# Side-chain recognition between a minibinder and an AP2/ERF domain-containing protein

The starting design was a 94-residue minibinder that laid its β-strands against an AP2/ERF domain-containing protein from Gammaproteobacteria.

Starting design: SNIILFTIPIETNGQTVELPVEVVDEPYSPQSVEVKDADGNILLSAFVEIGLVDGAYFFAIEYEDANGDEDFAFARLELEDGEWVLDVSDDADV

Target: MSVELLDTTRFHGFRVRRQIGGKTYQEYFSLKKDGKRLRGEARAKVKLTAEARDEALSRQQSKARDEAARTALFDKGGKVRGILFRMKTEKSGTRTPVFQIGIMSSKAGKIVNTTVSINLHGLAGAWNKAVDFYVEHKKISKRSPVYKKLLKAQPSKGQLDTMKRKSGAAKKSVAKKASAKKATKKKSVAMKRKANTSGKMKARKTKARAKRR

The two are predicted to dock like this:
């Protein structure tokens, strides 16, 4: 809740605070007039004013976040953030090239994680499917210049061949690595306000799944 | 407003790297985070997206480890019986 009621020696009223684009907007709405506390309808009016301002800032925050998310879609090298071009180890131990999409979906309101097989769809076909999934879940219009830029960010065949060659070299290593195990840990955490809000967080223990050996 | 400062354990290269994350009231801005050892070598470089769904915070973490290997981690932070509980996984089911 970005509307907070304060009652200190120096101030009684609502503080509306939101961070938008790295800037903190902080506004105060007093519940005092001439040293006296407001009551009844006058108090309710101030609360409604603070809530209306908070709603306006919330809309501005959502717009700024969507714009920031669009400008953050590519890293410095032009790689699409949220799509990994990698070798995936199957249960059989076979390594296969994939595009893996792991993003916070604006469409689904949750994390989505999916894999597109390059062997099944070909390099260009797999990339097109990955981008279509990505723009659907990021709510990016296929008419947008961003969509065309995403399509153009396709890895080359040379990059695919290099990745496969490095995967073969890694198989020659005798170093033991449990690459299929990603453990969920239940963990206690100290919650802090930037200024010392504390709390407990238990790391959740989840049995790791061994995908290959 | 409240700021949650915590770490997400990322298991990679046979070690656990604690990824620091900051969650403010309605935190929708992505974060870029680097974790370094005492010698200044990068142990982990991560890009973190945060969502709020039904009172729980969800994290999509795209990271690169010290060997340059890239992967995802996923986490959920929610309040259970007055305590924040972190659940970390490499699979957020499609």
């Amino acid at each position: 809740m970005s509307v907070e009621l304060l009652d200190t020696t120096r101030f009684h009223g609502f503080r509306v605070r939101r961070q938008i684009g790295g800037k903190t907007y902080q506004e105060y709405f007093s519940l005092k007039k001439d040293g006296k506390r407001l009551r009844g309808e006058a108090r309710a009016k101030v609360k409604l004013t603070a809530e209306a301002r908070d709603e306006a800032l919330s809309r501005q925050q959502s717009k700024a976040r969507d714009e920031a998310a669009r400008t953050a879609l590519f890293d410095k090298g032009g790689k699409v953030r949220g799509i990994l071009f990698r070798m995936k180890t199957e249960k059989s131990g076979t390594r296969t090239p994939v595009f893996q999409i792991g993003i916070m979906s604006s469409k689904a309101g949750k994390i989505v994680n999916t894999t597109v097989s390059i062997n099944l769809h070909g390099l260009a076909g797999a990339w097109n499917k990955a981008v279509d999934f990505y723009v659907e879940h990021k709510k990016i219009s296929k008419r947008s210049p961003v969509y065309k830029k995403l399509l153009k960010a396709q890895p080359s065949k040379g990059q695919l061949d290099t990745m496969k060659r490095k995967s073969g070299a890694a198989k020659k290593s005798v170093a033991k690595k449990a690459s299929a195990k990603k453990a969920t840990k239940k963990k206690s955490v100290a919650m802090k306000r930037k200024a010392n809000t504390s709390g407990k967080m238990k790391a959740r223990k989840t049995k790791a799944r061994a995908k290959r050996r | 407003s409240n700021i949650i400062l915590f770490t997400i354990p990322i298991e990679t290269n046979g070690q656990t790297v604690e990824l620091p994350v900051e969650v403010v009231d309605e935190p929708y801005s992505p974060q870029s985070v680097e974790v370094k050892d005492a010698d200044g070598n990068i142990l982990l470089s991560a890009f973190v997206e945060i969502g709020l769904v039904d009172g729980a915070y969800f994290f999509a973490i795209e990271y690169e480890d010290a060997n340059g290997d890239e992967d995802f981690a996923f986490a959920r932070l929610e309040l259970e019986d007055g305590e924040w509980v972190l659940d970390v996984s490499d699979d957020a089911d499609v």

Binder residues Phe72 and Phe74 rested on the target's strands around Gly102, while binder Phe47 lay against target Ala72 and Arg81. Nearby, the binder's Glu49, Glu62, Glu70 and Asp71 formed salt bridges with basic target side chains. Each step made one edit to the best design so far, the incumbent, and was judged against it. All structures, and every gain, loss or lack of change, were computed rather than measured.

Step 1. Glutamate in place of Tyr28, on the binder's third strand, was predicted to be harmless. Tyrosine had leaned on Arg65 in a target helix; glutamate kept that contact and added a salt bridge as the pose shifted. The charge pair may have made up for the missing ring, but with no net gain the incumbent stayed.

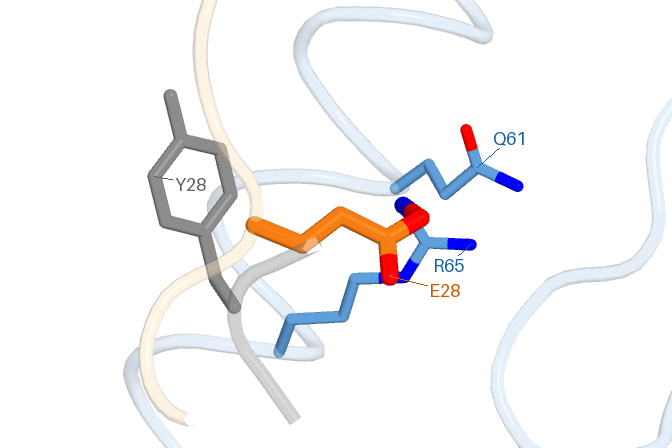
Glutamate (orange) in place of Tyr28 (gray), with target Gln61 and Arg65 in blue. In every panel, a dashed line is a polar contact in that particular model; only those that persist from model to model count as bonds in the text.

Step 2. Leucine in place of Phe74, on the sixth strand, made predicted binding far weaker. The ring had covered target Gly102, Ile111 and Asn113, and with leucine the binder could not be placed reliably. Glycine leaves a strand's backbone exposed, and a flat ring probably covered that surface better than a branched side chain could.

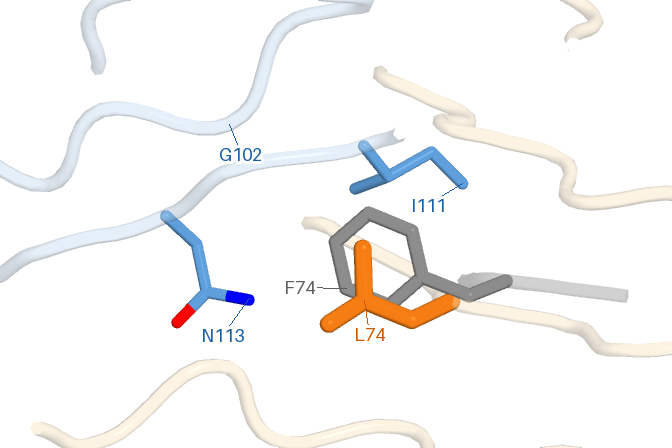
Leucine in place of Phe74, with target Gly102, Ile111 and Asn113.

Step 3. With glutamate in place of Ile3, in a loop near the binder's amino terminus, the modelled interaction was about as strong as before. Neither residue held a lasting contact with the target. The pose shifted and binder Trp84 reached target Ala208, but the edit was not kept.

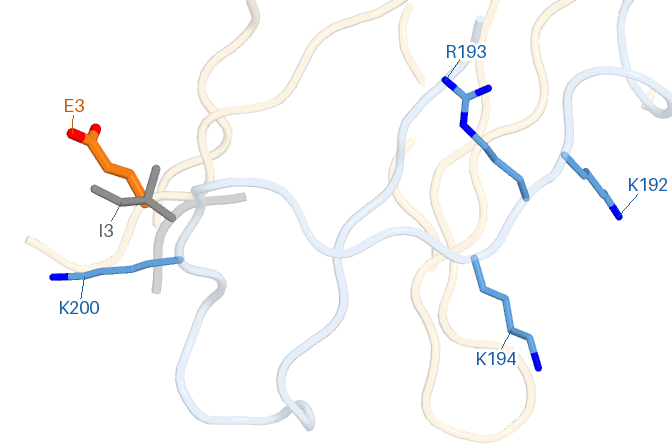
Glutamate in place of Ile3, with target Lys192, Arg193, Lys194 and Lys200.

Step 4. Glutamine in place of Asn67 was predicted to be tolerated, leaving the incumbent unchanged. This binder loop position did not engage the target consistently with either amide, which may be why the extra length mattered little. In the shifted pose, binder Ile4 met target Met201 without evident benefit.

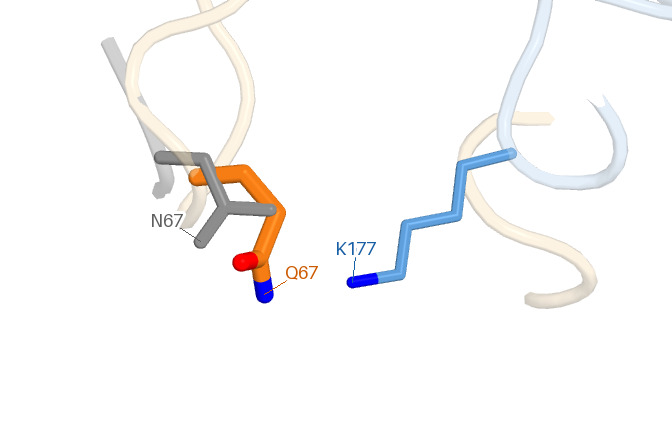
Glutamine in place of Asn67, with target Lys177.

Step 5. Tyrosine in place of Phe72, on the sixth strand, was predicted to be severely damaging. Phenylalanine had nestled among target Gly82, Leu84, Gln100, Ile101 and Gly102, whereas the variant yielded no dependable model of the complex. Tyrosine adds only a hydroxyl, so the site probably lacked either room or a hydrogen-bonding partner for it.

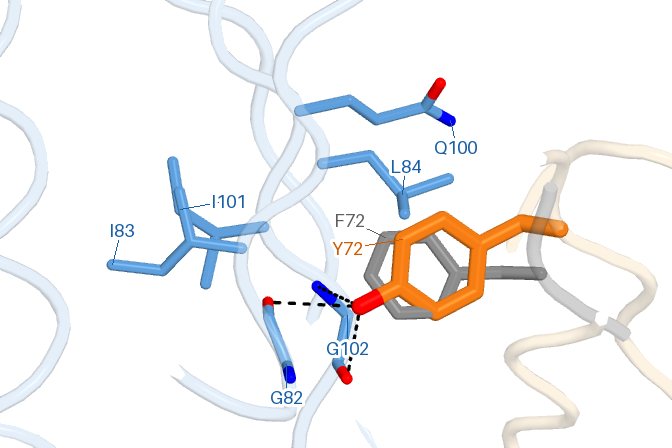
Tyrosine in place of Phe72, with target Gly82 to Leu84 and Gln100 to Gly102.

Step 6. Serine in place of Trp84, on the seventh strand, came out level in the prediction and was not retained. The indole had lain against target Met191; after a shift in pose, serine only grazed target Thr206. The large ring was apparently dispensable in this design.

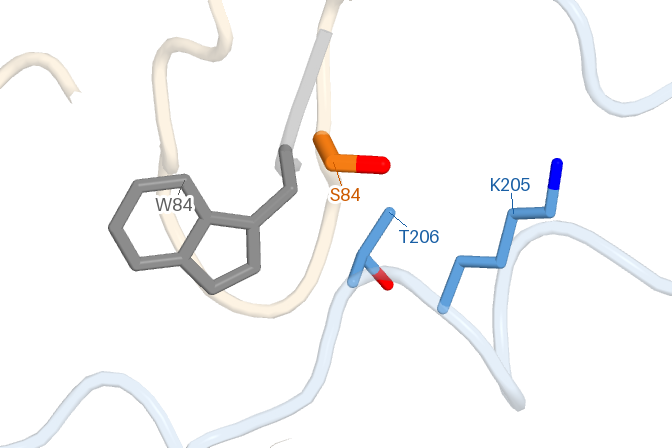
Serine in place of Trp84, with target Lys205 and Thr206 and the old binder overlaid on the new pose.

Step 7. Aspartate in place of Val85, on the same strand, left predicted binding essentially unchanged. Valine had had no regular partner, and aspartate merely brushed target Arg193 in a different pose. Bringing an acid near the target's basic tail was seemingly not enough, and the incumbent stood.

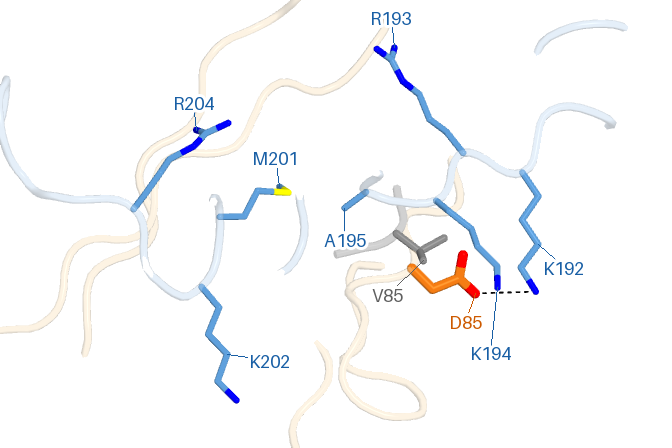
Aspartate in place of Val85, with target residues including Lys192, Arg193, Met201 and Arg204.

Step 8. Lysine in place of Tyr28 came out behind in the prediction. The pose shifted, and the contact with target Arg65 was lost with no lasting replacement. Tyrosine and glutamate had both served here, which suggested that repulsion between lysine and the arginine was the difficulty.

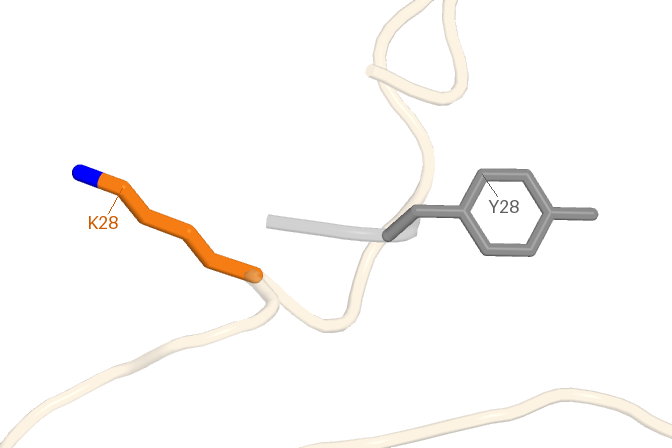
Lysine in place of Tyr28, with the old binder overlaid on the new pose and no target residue near enough to draw.

Step 9. Aspartate in place of Phe47, on the fourth strand, was predicted to be very harmful. The ring had pressed against target Ala72 and Arg81, and without it the binder's placement became uncertain. Although aspartate can pair with arginine, this site probably needed a broad nonpolar face against the alanine and the arginine's long side chain.

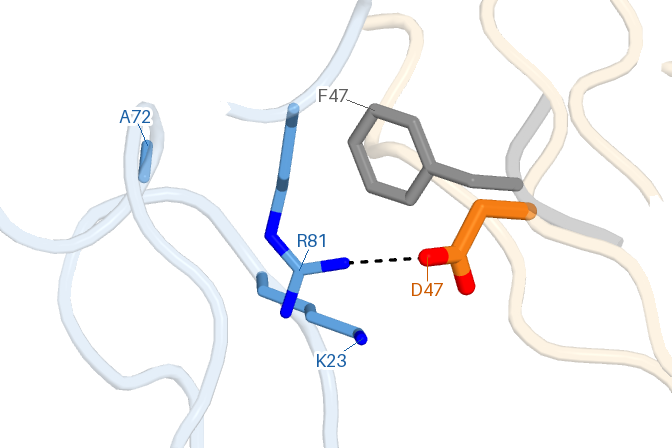
Aspartate in place of Phe47, with target Lys23, Ala72 and Arg81.

Step 10. With threonine in place of Asp87, on the seventh strand, the modelled interaction got stronger. Aspartate had made only glancing contact with target Arg204, and threonine had no consistent partner in the shifted pose, so the contacts did not explain the gain. Threonine's preference for β-strands may have contributed. This variant became the incumbent.

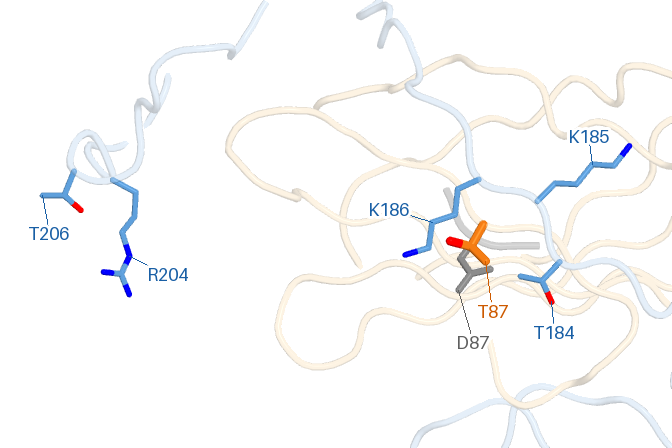
Threonine in place of Asp87, with target Thr184, Lys185, Lys186, Arg204 and Thr206.

Step 11. Isoleucine in place of Phe6, on the first strand, was predicted to be advantageous and was carried forward. Phenylalanine had found no stable contact, whereas isoleucine settled against target Val189. As the pose shifted, binder Glu62 regained its packing against target Arg81, and binder Glu70 its salt bridge with target Lys79. The compact, β-branched side chain plausibly suited both its own strand and the valine opposite.

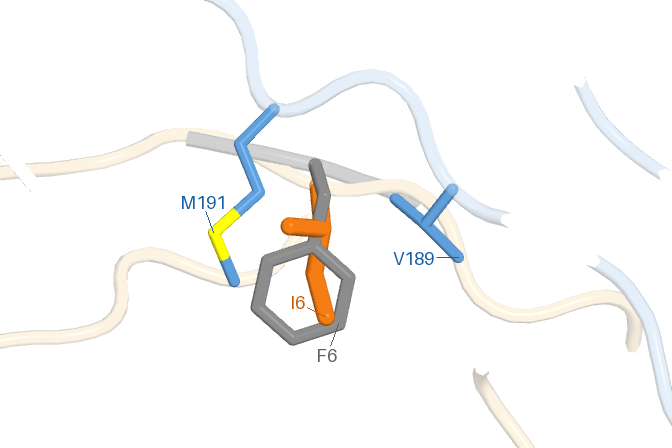
Isoleucine in place of Phe6, with target Val189 and Met191 and the old binder overlaid on the new pose.

Step 12. Isoleucine in place of Glu62, on the fifth strand, weakened predicted binding and was dropped. Glutamate had formed a salt bridge with target Lys79, hydrogen-bonded to the backbone of Gly82, and lain against Arg81 and Leu84. Isoleucine offered only packing, against target Gly82 and Leu84, and in the shifted pose binder Phe74 lost touch with target Asn113. Nonpolar contact apparently could not replace the carboxylate's polar interactions.

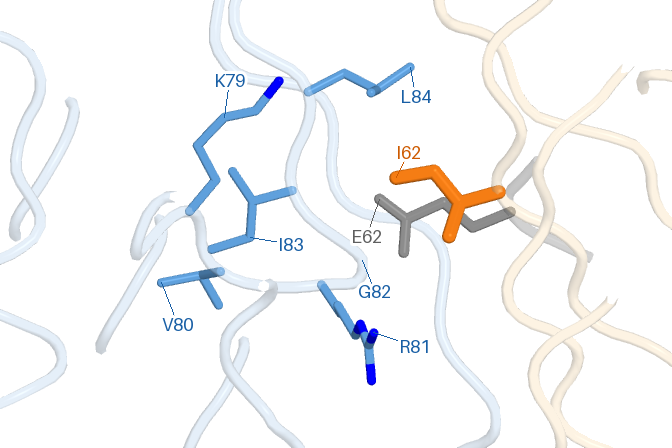
Isoleucine in place of Glu62, with target Lys79 through Leu84.

Step 13. Leucine in place of Phe58, also on the fifth strand, came out ahead in the prediction and joined the incumbent. Leucine kept the ring's contacts with target Met104 and Ile111 and added Lys110. Elsewhere, binder Ala60 reached target Ile111 and binder Glu83 hydrogen-bonded to target Ser188, while binder Phe74 and Leu77 parted from target Gly102 and Met191, respectively. The smaller side chain may have allowed a closer fit around Ile111.

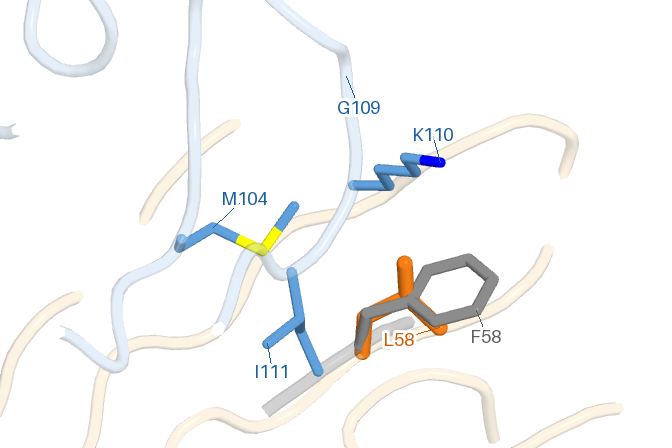
Leucine in place of Phe58, with target Met104, Gly109, Lys110 and Ile111.

Step 14. With tryptophan in place of Leu58, the modelled interaction got weaker. The indole still touched target Met104 and Ile111 but missed Lys110. The pose shifted, restoring the Phe74 and Leu77 contacts lost in the previous step but breaking polar links to the target's tail: binder Leu5's backbone hydrogen bond with Lys192, binder Glu22's salt bridge with Lys194, and binder Ser89's hydrogen bond with Thr184. Leucine stayed, having outranked both aromatic residues, which suggested limited room for bulk.

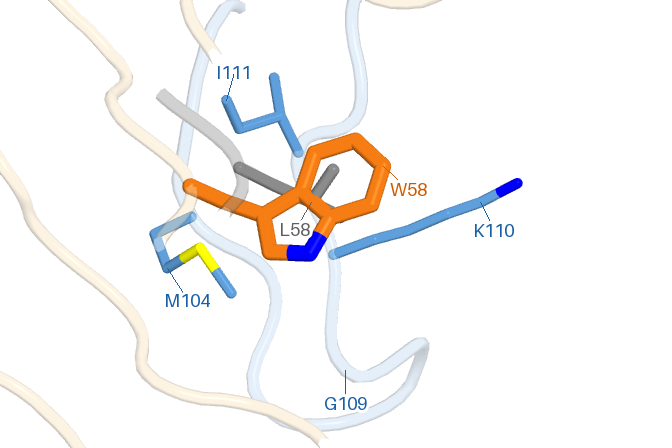
Tryptophan in place of Leu58, with target Met104, Gly109, Lys110 and Ile111.

Step 15. Lysine in place of Glu22, on the second strand, was predicted to be harmless, though it did not displace the incumbent. Glutamate's packing and salt bridge with target Lys194 disappeared, and lysine found no lasting partner. Binder Ile3 also left that target lysine, and binder Ile4 and Tyr57 left target Met201, while binder Glu83 gained packing against target Ser188. The lost charge pair may have contributed little, as is common for exposed salt bridges.

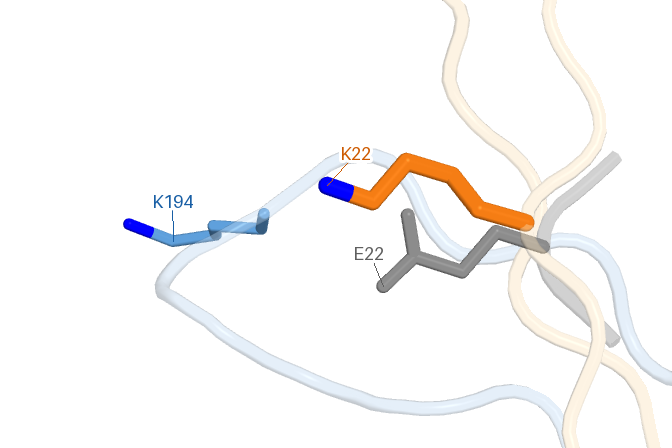
Lysine in place of Glu22, with target Lys194.

The best design of the series was that of step 13, with threonine in place of Asp87, isoleucine in place of Phe6 and leucine in place of Phe58.

Final design: SNIILITIPIETNGQTVELPVEVVDEPYSPQSVEVKDADGNILLSAFVEIGLVDGAYLFAIEYEDANGDEDFAFARLELEDGEWVLTVSDDADV

It came out far ahead of the start in the prediction, and its interface was modelled with confidence. The binder's first and seventh strands paired with the target's tail through backbone hydrogen bonds, and binder Thr87 now lay against target Lys186.

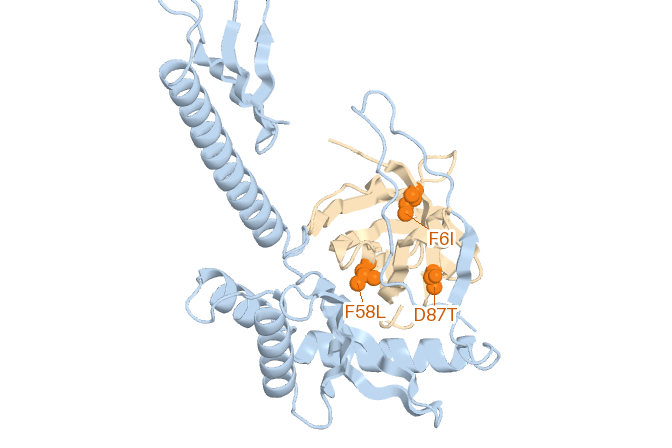
The final complex, with the target in pale blue, the binder in pale orange and the side chains that differ from the start as orange spheres.

Against this target, the predictions favored phenylalanine at binder positions 47, 72 and 74, where the edits tried caused the largest losses, and glutamate at 62 to engage target Lys79 and the Gly82 backbone. They preferred medium-sized aliphatic side chains at binder positions 6 and 58, facing target Val189 and Ile111, and threonine over aspartate at 87. Position 28 accepted tyrosine or glutamate, and the single edits at 3, 22, 67, 84 and 85 made little difference. The predictions argued against aspartate at 47, an added hydroxyl at 72, leucine at 74, isoleucine at 62, aromatic bulk at 58, and a positive charge facing target Arg65.